User: Which surface of the target does this minibinder cover? The target is a HicB family antitoxin from a type II toxin-antitoxin system of Spirosomataceae.

Target sequence: MDNRTYRVVISKDSEGGYIADIPTLKHCVSYGETIEEAMQNIKEALEGVLIVREEEGLSIPDDSNVLEYSISVPSTLLMHSANSLTTA

Starting binder sequence: MKRLRVKLEAKKESDVFRVLLNEREKLEELVKEKLPNAEKGLIEAEVKFYDGDEEEPEYFRYVFHNGKVSAPWYVEEIDPEEFEGEEEVEQ

Here is the predicted structure of the unmutated complex.
Amino acid sequence: MDNRTYRVVISKDSEGGYIADIPTLKHCVSYGETIEEAMQNIKEALEGVLIVREEEGLSIPDDSNVLEYSISVPSTLLMHSANSLTTA
Amino acid sequence: MKRLRVKLEAKKESDVFRVLLNEREKLEELVKEKLPNAEKGLIEAEVKFYDGDEEEPEYFRYVFHNGKVSAPWYVEEIDPEEFEGEEEVEQ
């Protein structure tokens, strides 16, 4: 029942597809053409990174004690865009 | 742990993961051929770029397990001399 937990950050790639990374594990990065594929691939990459770090005697941190929080603020440019309804 | 080292090419850096993911079937066959008794191990890949860039190669790893090759991940550094002295397959 005890698991190691990691935050995954998914970013849309400018040339298509999605980049997934795990900030807590440097260079643990993968890719997928869809979000679902990127999530599957980063999970597989994570397993490999952990195997190698354990073999090398490196620390294996995780995100068990990390709280993730998002804050949104208004964009002043968006608040002023009401007069641009002619372009939609 | 068993390691298989391969050299691959990609057109440019933005294509690297697509190349790596697409090569997995060939890599599964290569593991079966070169390491038929290994149930688990690593594949280390050196990727060079051919579209006029002068960038240095990038390095990646996969895990293989029971004939399946995982998604790859980036590694910061693999000694380039190890690639010159190890079994290589160019794809």

Expert: It covers a sheet edge and the neighbouring helix. The binder's first helix lies over the target's Val29, Ser30 and Tyr31, reaching Glu15 and Glu33. Binder strands and a loop carrying Trp73 meet the target helix around Ala45, Gly48, Val49 and Val52. All structures and binding outcomes here are computed, and none is measured. Each trial is compared with the parent sequence, the best design so far.

User: What does Arg18 to Gly do in the binder's first helix?

Expert: It is predicted to be damaging. Arg18 hydrogen-bonds to the backbone of target Glu15 and Gly16, both bonds to and rests against Tyr31, and forms a salt bridge with Glu33. Glycine has no side chain to do any of this and keeps no steady contact, so the parent sequence stands.

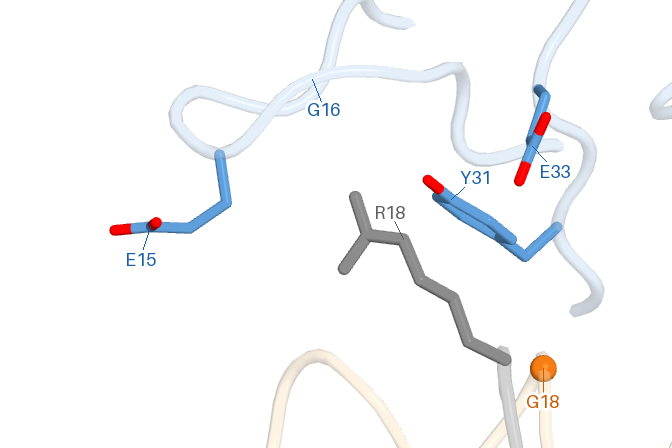
Binder Arg18 to Gly near target Glu15, Gly16, Tyr31 and Glu33, with the old side chain gray, the new one orange and target residues blue. In every panel, a dashed line is a polar contact in that particular model; some don't hold up in repeat predictions, and the text doesn't count them.

User: And Ser14 to Asn together with Glu76 to Thr?

Expert: The pair is predicted to be neutral and is not adopted. In the first helix, Asn14 touches target Glu15 as serine does. In the loop, Thr76 stays against target His27 but loses glutamate's hydrogen bond, which suggests that bond is dispensable.

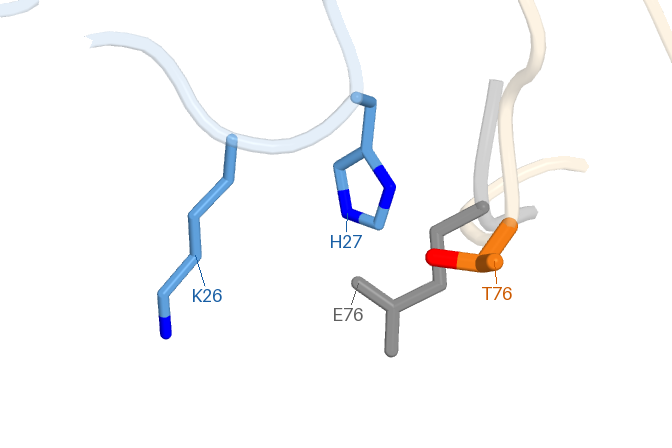
Binder Glu76 to Thr beside target Lys26 and His27.

User: What about Val63 to Leu, in the third strand?

Expert: That is a predicted gain, and Leu63 enters the parent sequence. Both residues sit against target Gly48, so the contacts alone don't explain it. Glycine leaves room on a helix surface, which the longer leucine may fill better.

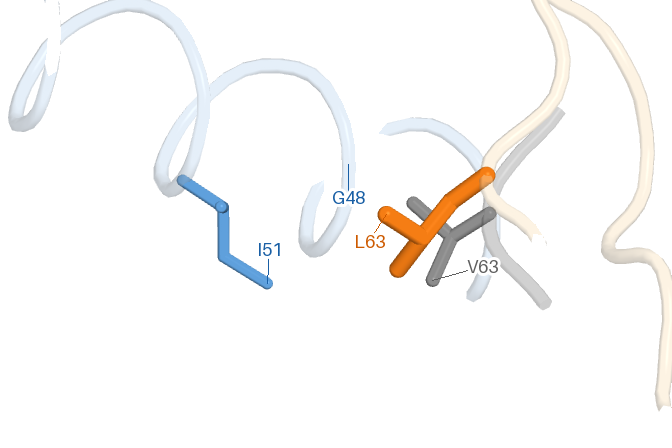
Binder Val63 to Leu with target Gly48 and Ile51.

User: How does Leu21 to Glu fare in the first helix?

Expert: The predicted effect is strongly negative, and leucine stays. Leu21 lies against target Tyr31, whereas glutamate gives up that contact and brings a negative charge close to target Glu37. Lost nonpolar packing and repulsion probably both contribute. A salt bridge from binder Lys40 to target Glu55 also disappears.

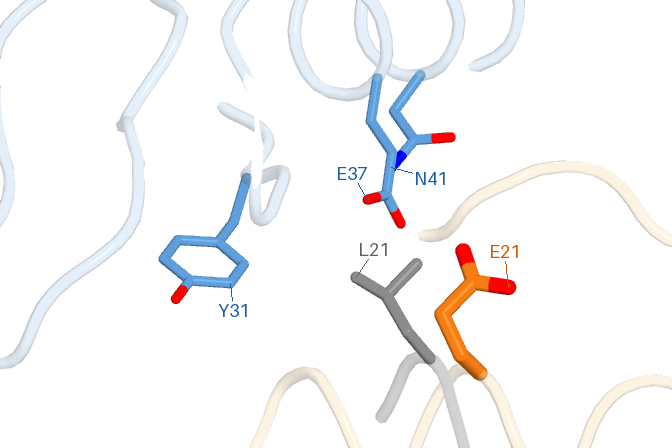
Binder Leu21 to Glu near target Tyr31, Glu37 and Asn41.

User: What happens with Phe17 to Tyr plus Trp73 to Phe?

Expert: Together they give a large predicted loss and are discarded. Tyr17 still covers target Val29, Ser30 and Tyr31, while Phe73 keeps Ala45, Gly48 and Val49 and adds Val52. Binder Arg61 gains a salt bridge to target Glu56, and binder Ser14 loses Glu15. These shifts hardly explain so large a drop. The added hydroxyl or the smaller ring could fit poorly, but the trial cannot separate them.

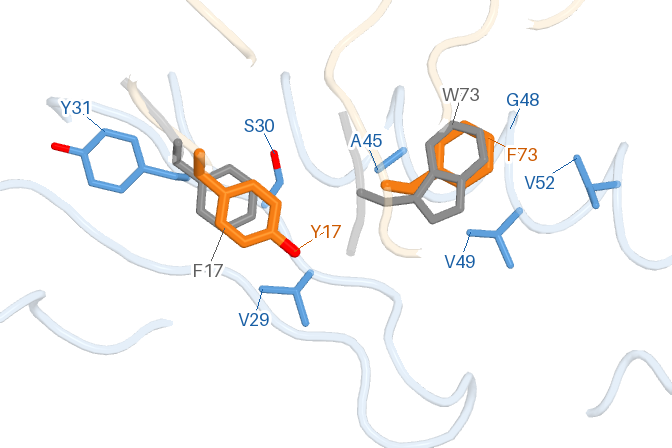
Binder Phe17 to Tyr and Trp73 to Phe with target Val29, Ser30, Tyr31, Ala45, Gly48, Val49 and Val52.

User: And Arg61 to Phe, in the third strand?

Expert: It is predicted to be deleterious, so arginine remains. Arg61 only grazes target Val52, and phenylalanine finds no lasting partner. A positive charge may suit the acidic end of the target helix, though the contacts offer little evidence.

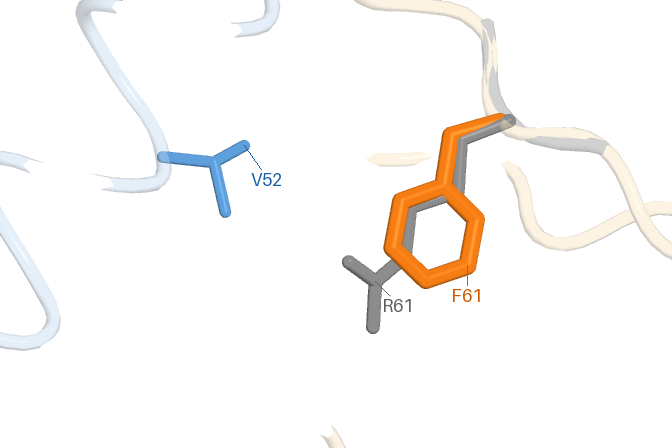
Binder Arg61 to Phe near target Val52.

User: What comes of Phe17 to Trp with Glu76 to Pro?

Expert: This pair is predicted to be advantageous, and both join the parent sequence. The broader Trp17 ring keeps target Val29, Ser30 and Tyr31 and also reaches Ile19, while Pro76 settles against His27. Binder Arg18 now packs against target Glu33, and binder Leu63 against Glu47 and Ile51. Salt bridges from binder Arg3 and Lys12 vanish, as does a hydrogen bond from binder Ser14. Wider packing seems to outweigh them, though neither replacement can be credited from this trial alone.

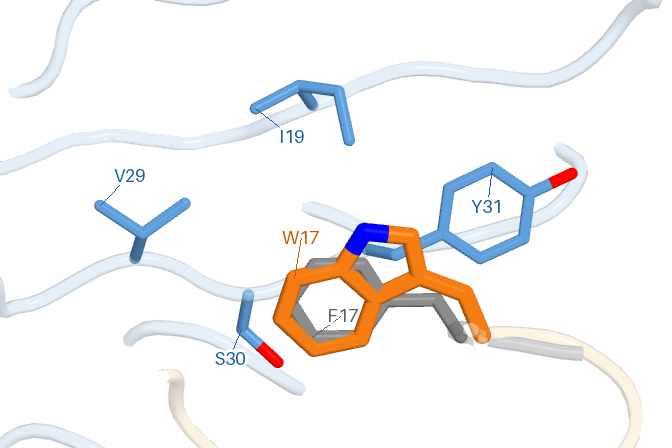
Binder Phe17 to Trp with target Ile19, Val29, Ser30 and Tyr31.

User: What does Arg18 to Trp do?

Expert: It brings a predicted loss and is dropped. Arginine's hydrogen bonds and salt bridge go, and tryptophan merely brushes target Glu33. With glycine also faring worse, this site appears to need arginine's charge and hydrogen-bond donors, which bulk cannot replace.

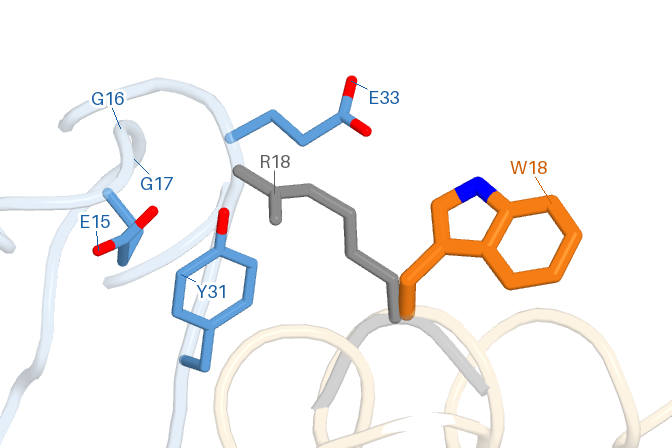
Binder Arg18 to Trp near target Glu15, Gly16, Gly17, Tyr31 and Glu33.

User: Suppose Arg18 to Trp comes with Lys40 to Arg and Leu63 to Gln?

Expert: The predicted effect is negative, and none is kept. Trp18 again loses the polar network. Arg40, in the second strand, makes firmer contact with target Ile51, but polar Gln63 only skims Glu47, Gly48 and Ile51, where leucine packs. Since Trp18 is unfavorable alone, the other replacements cannot be judged individually.

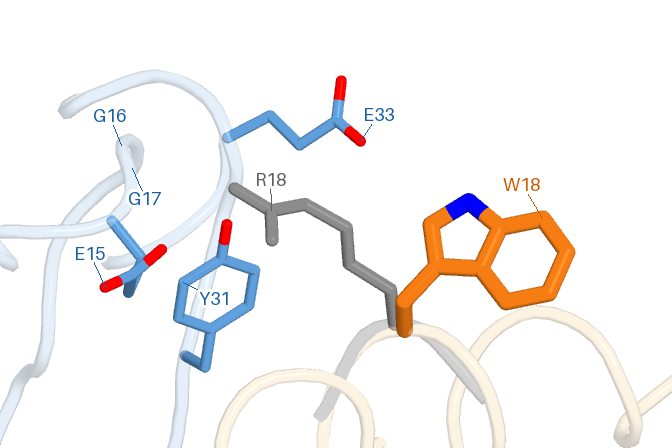
Binder Arg18 to Trp, from the combined trial, near target Glu15, Gly16, Gly17, Tyr31 and Glu33.

User: How about Trp17 to Asn?

Expert: It is predicted to be highly damaging, so tryptophan stays. Asparagine holds only target Tyr31, abandoning Ile19, Val29 and Ser30. A small polar side chain probably cannot cover this largely nonpolar patch. New salt bridges from binder Lys12 and Arg24 do not compensate.

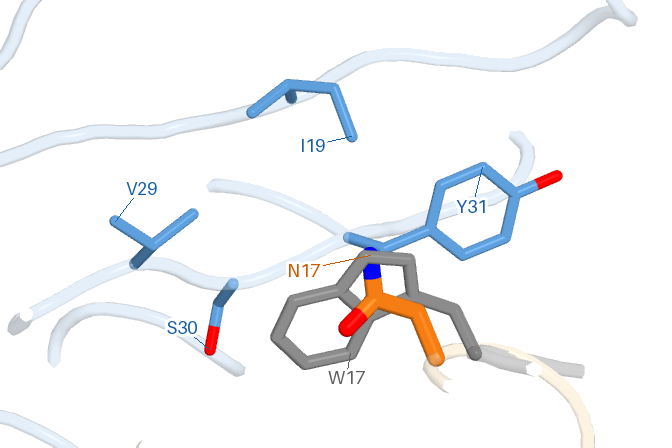
Binder Trp17 to Asn with target Ile19, Val29, Ser30 and Tyr31.

User: And Trp73 to Leu, in the loop?

Expert: The predicted loss is large, and the parent sequence is unchanged. Trp73 spreads across target Ala45, Gly48 and Val49, whereas with leucine the binder has no reliably predicted placement. The small target residues plausibly form a hollow that needs a broad, flat ring.

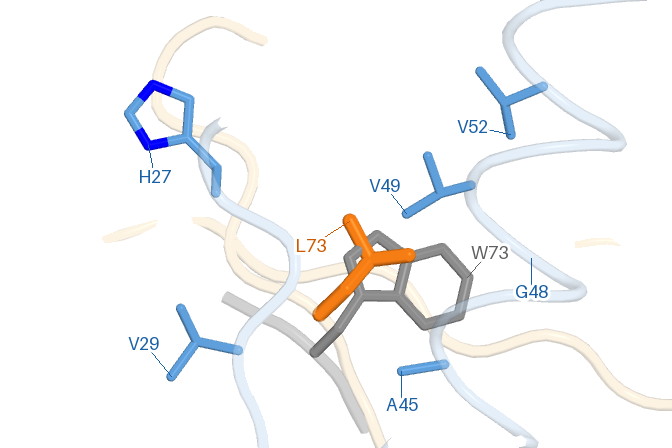
Binder Trp73 to Leu near target His27, Val29, Ala45, Gly48, Val49 and Val52.

User: What is the result of Leu21 to Gln?

Expert: It is predicted to be deleterious and is set aside. Glutamine trades leucine's packing on target Tyr31 for glancing contact with Tyr31 and Asn41. It is uncharged, and the drop is smaller than with glutamate in an earlier parent sequence. That suggests polarity is costly here and negative charge more so.

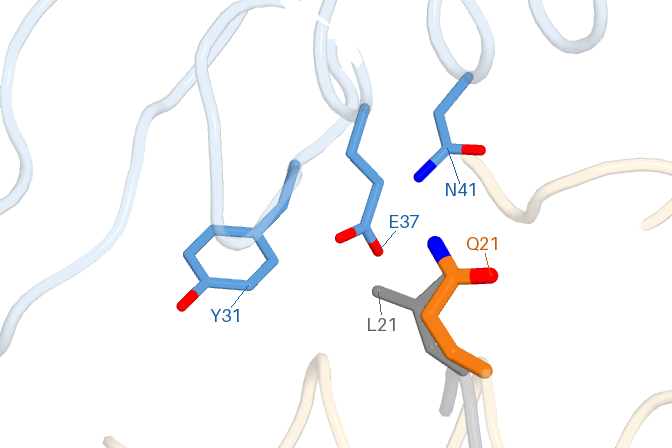
Binder Leu21 to Gln near target Tyr31, Glu37 and Asn41.

User: What about Trp17 to Phe?

Expert: This reversal is a predicted loss, so Trp17 is retained. Phenylalanine covers target Val29, Ser30 and Tyr31 but misses Ile19, and binder Arg18 and Leu63 lose some packing. Because Pro76 is present in both designs, this isolates a benefit from tryptophan, probably its greater reach.

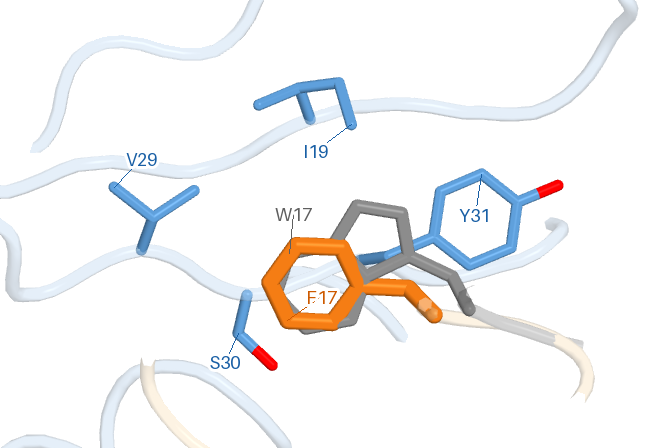
Binder Trp17 to Phe with target Ile19, Val29, Ser30 and Tyr31.

User: And Leu21 to Glu combined with Trp73 to Phe?

Expert: The combination is predicted to be severely damaging and is not kept. No dependable bound arrangement emerges, so new contacts cannot be read. Glu21 alone already gives a large predicted loss, which leaves the share of Phe73 unknown.

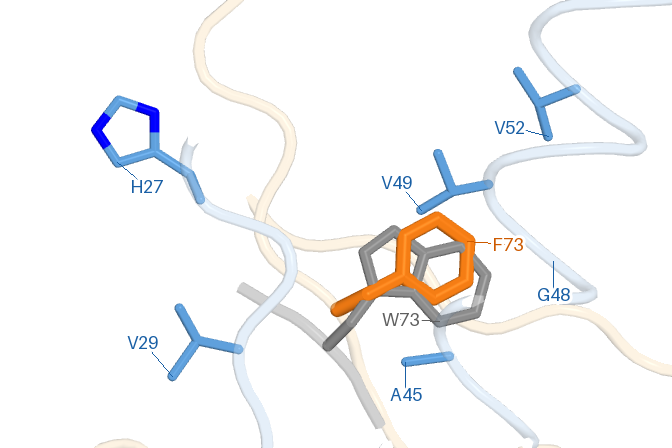
Binder Trp73 to Phe near target His27, Val29, Ala45, Gly48, Val49 and Val52.

User: What does Ile78 to Ala do, further along that loop?

Expert: Its predicted effect is negative, so it is not taken up. Neither residue steadily touches the target, leaving the result unexplained by contacts. A larger nonpolar side chain may support the binder's own loop.

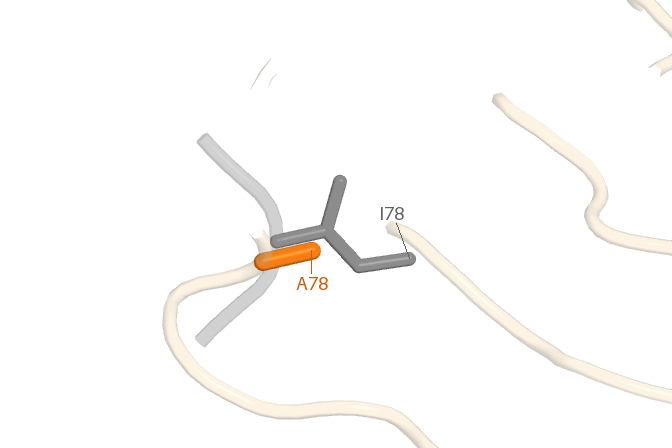
Binder Ile78 to Ala, with no target residue close enough to be drawn.

User: And Ile78 to Leu?

Expert: That is predicted to be beneficial, and Leu78 passes into the parent sequence. Again there is no steady target contact. Leucine keeps the bulk that alanine lacks, and its different branching might fit the binder better.

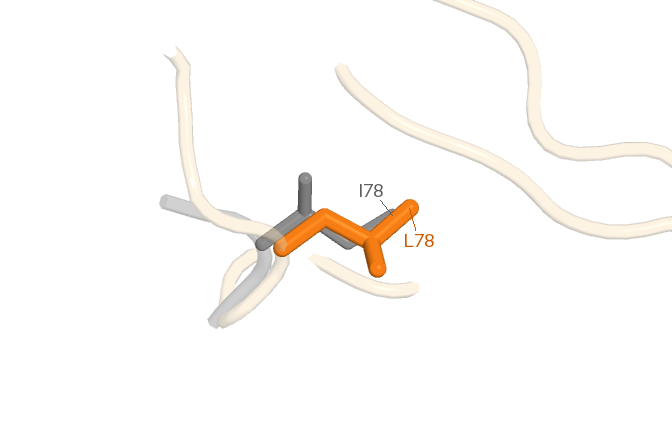
Binder Ile78 to Leu, with no target residue near enough to show.

User: What about Glu25 to Lys, Lys40 to Leu and Val75 to Ala together?

Expert: They yield a predicted gain and are all carried forward. Positions 25, in the first helix, and 75, in the loop, have no steady target contact before or after, and Leu40 loses lysine's faint touch on target Ile51. The contacts give no explanation, and no single replacement can take the credit.

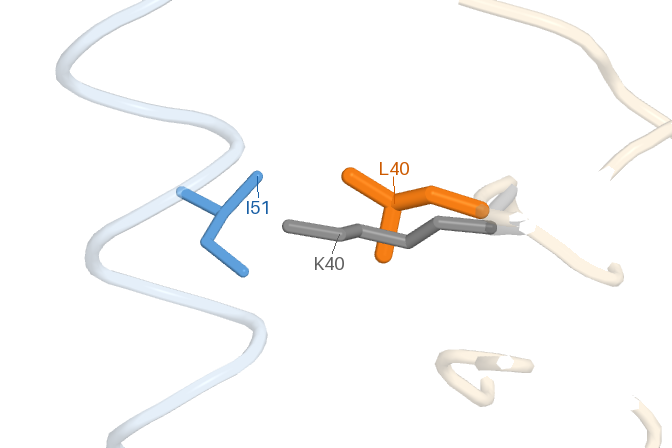
Binder Lys40 to Leu near target Ile51.

User: Which design is best overall?

Expert: The one from that trial, with a large predicted gain over the start and a confidently modelled interface. It carries Trp17, Lys25, Leu40, Leu63, Ala75, Pro76 and Leu78.

Final binder sequence: MKRLRVKLEAKKESDVWRVLLNERKKLEELVKEKLPNAELGLIEAEVKFYDGDEEEPEYFRYLFHNGKVSAPWYAPELDPEEFEGEEEVEQ

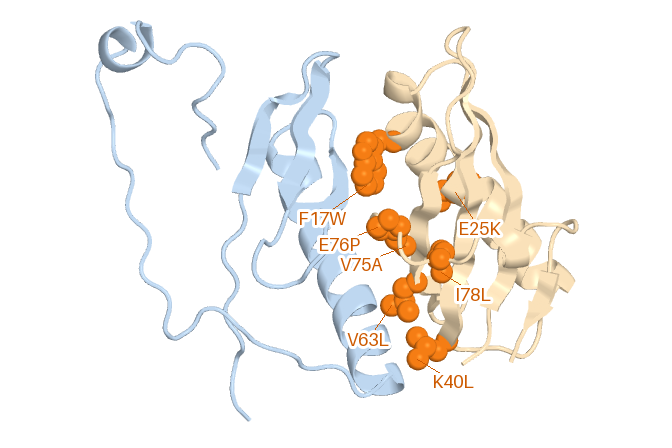
The final complex, with the target pale blue, the binder pale orange and side chains that differ from the start as orange spheres.

User: So what does this target want from a binder?

Expert: The predictions favor tryptophan at binder position 17, spanning target Ile19 and Val29 through Tyr31, and at 73, over target Ala45, Gly48 and Val49. They favor arginine at 18, linking the target's Glu15 and Gly16 backbone, Tyr31 and Glu33. Leucine suits binder position 21, against target Tyr31, and 63, against target Gly48 and Ile51. Binder Ala71, Pro72 and Tyr74 add backbone hydrogen bonds to target Glu44, Ser30 and Val29, though these positions are untested. Away from the interface, leucine is preferred at binder position 78.

The predictions argue against shrinking either tryptophan, giving up Arg18, putting phenylalanine at 61, or making position 21 polar, especially with a negative charge near target Glu37. Extra salt bridges at the rim do not appear to make up for lost central packing.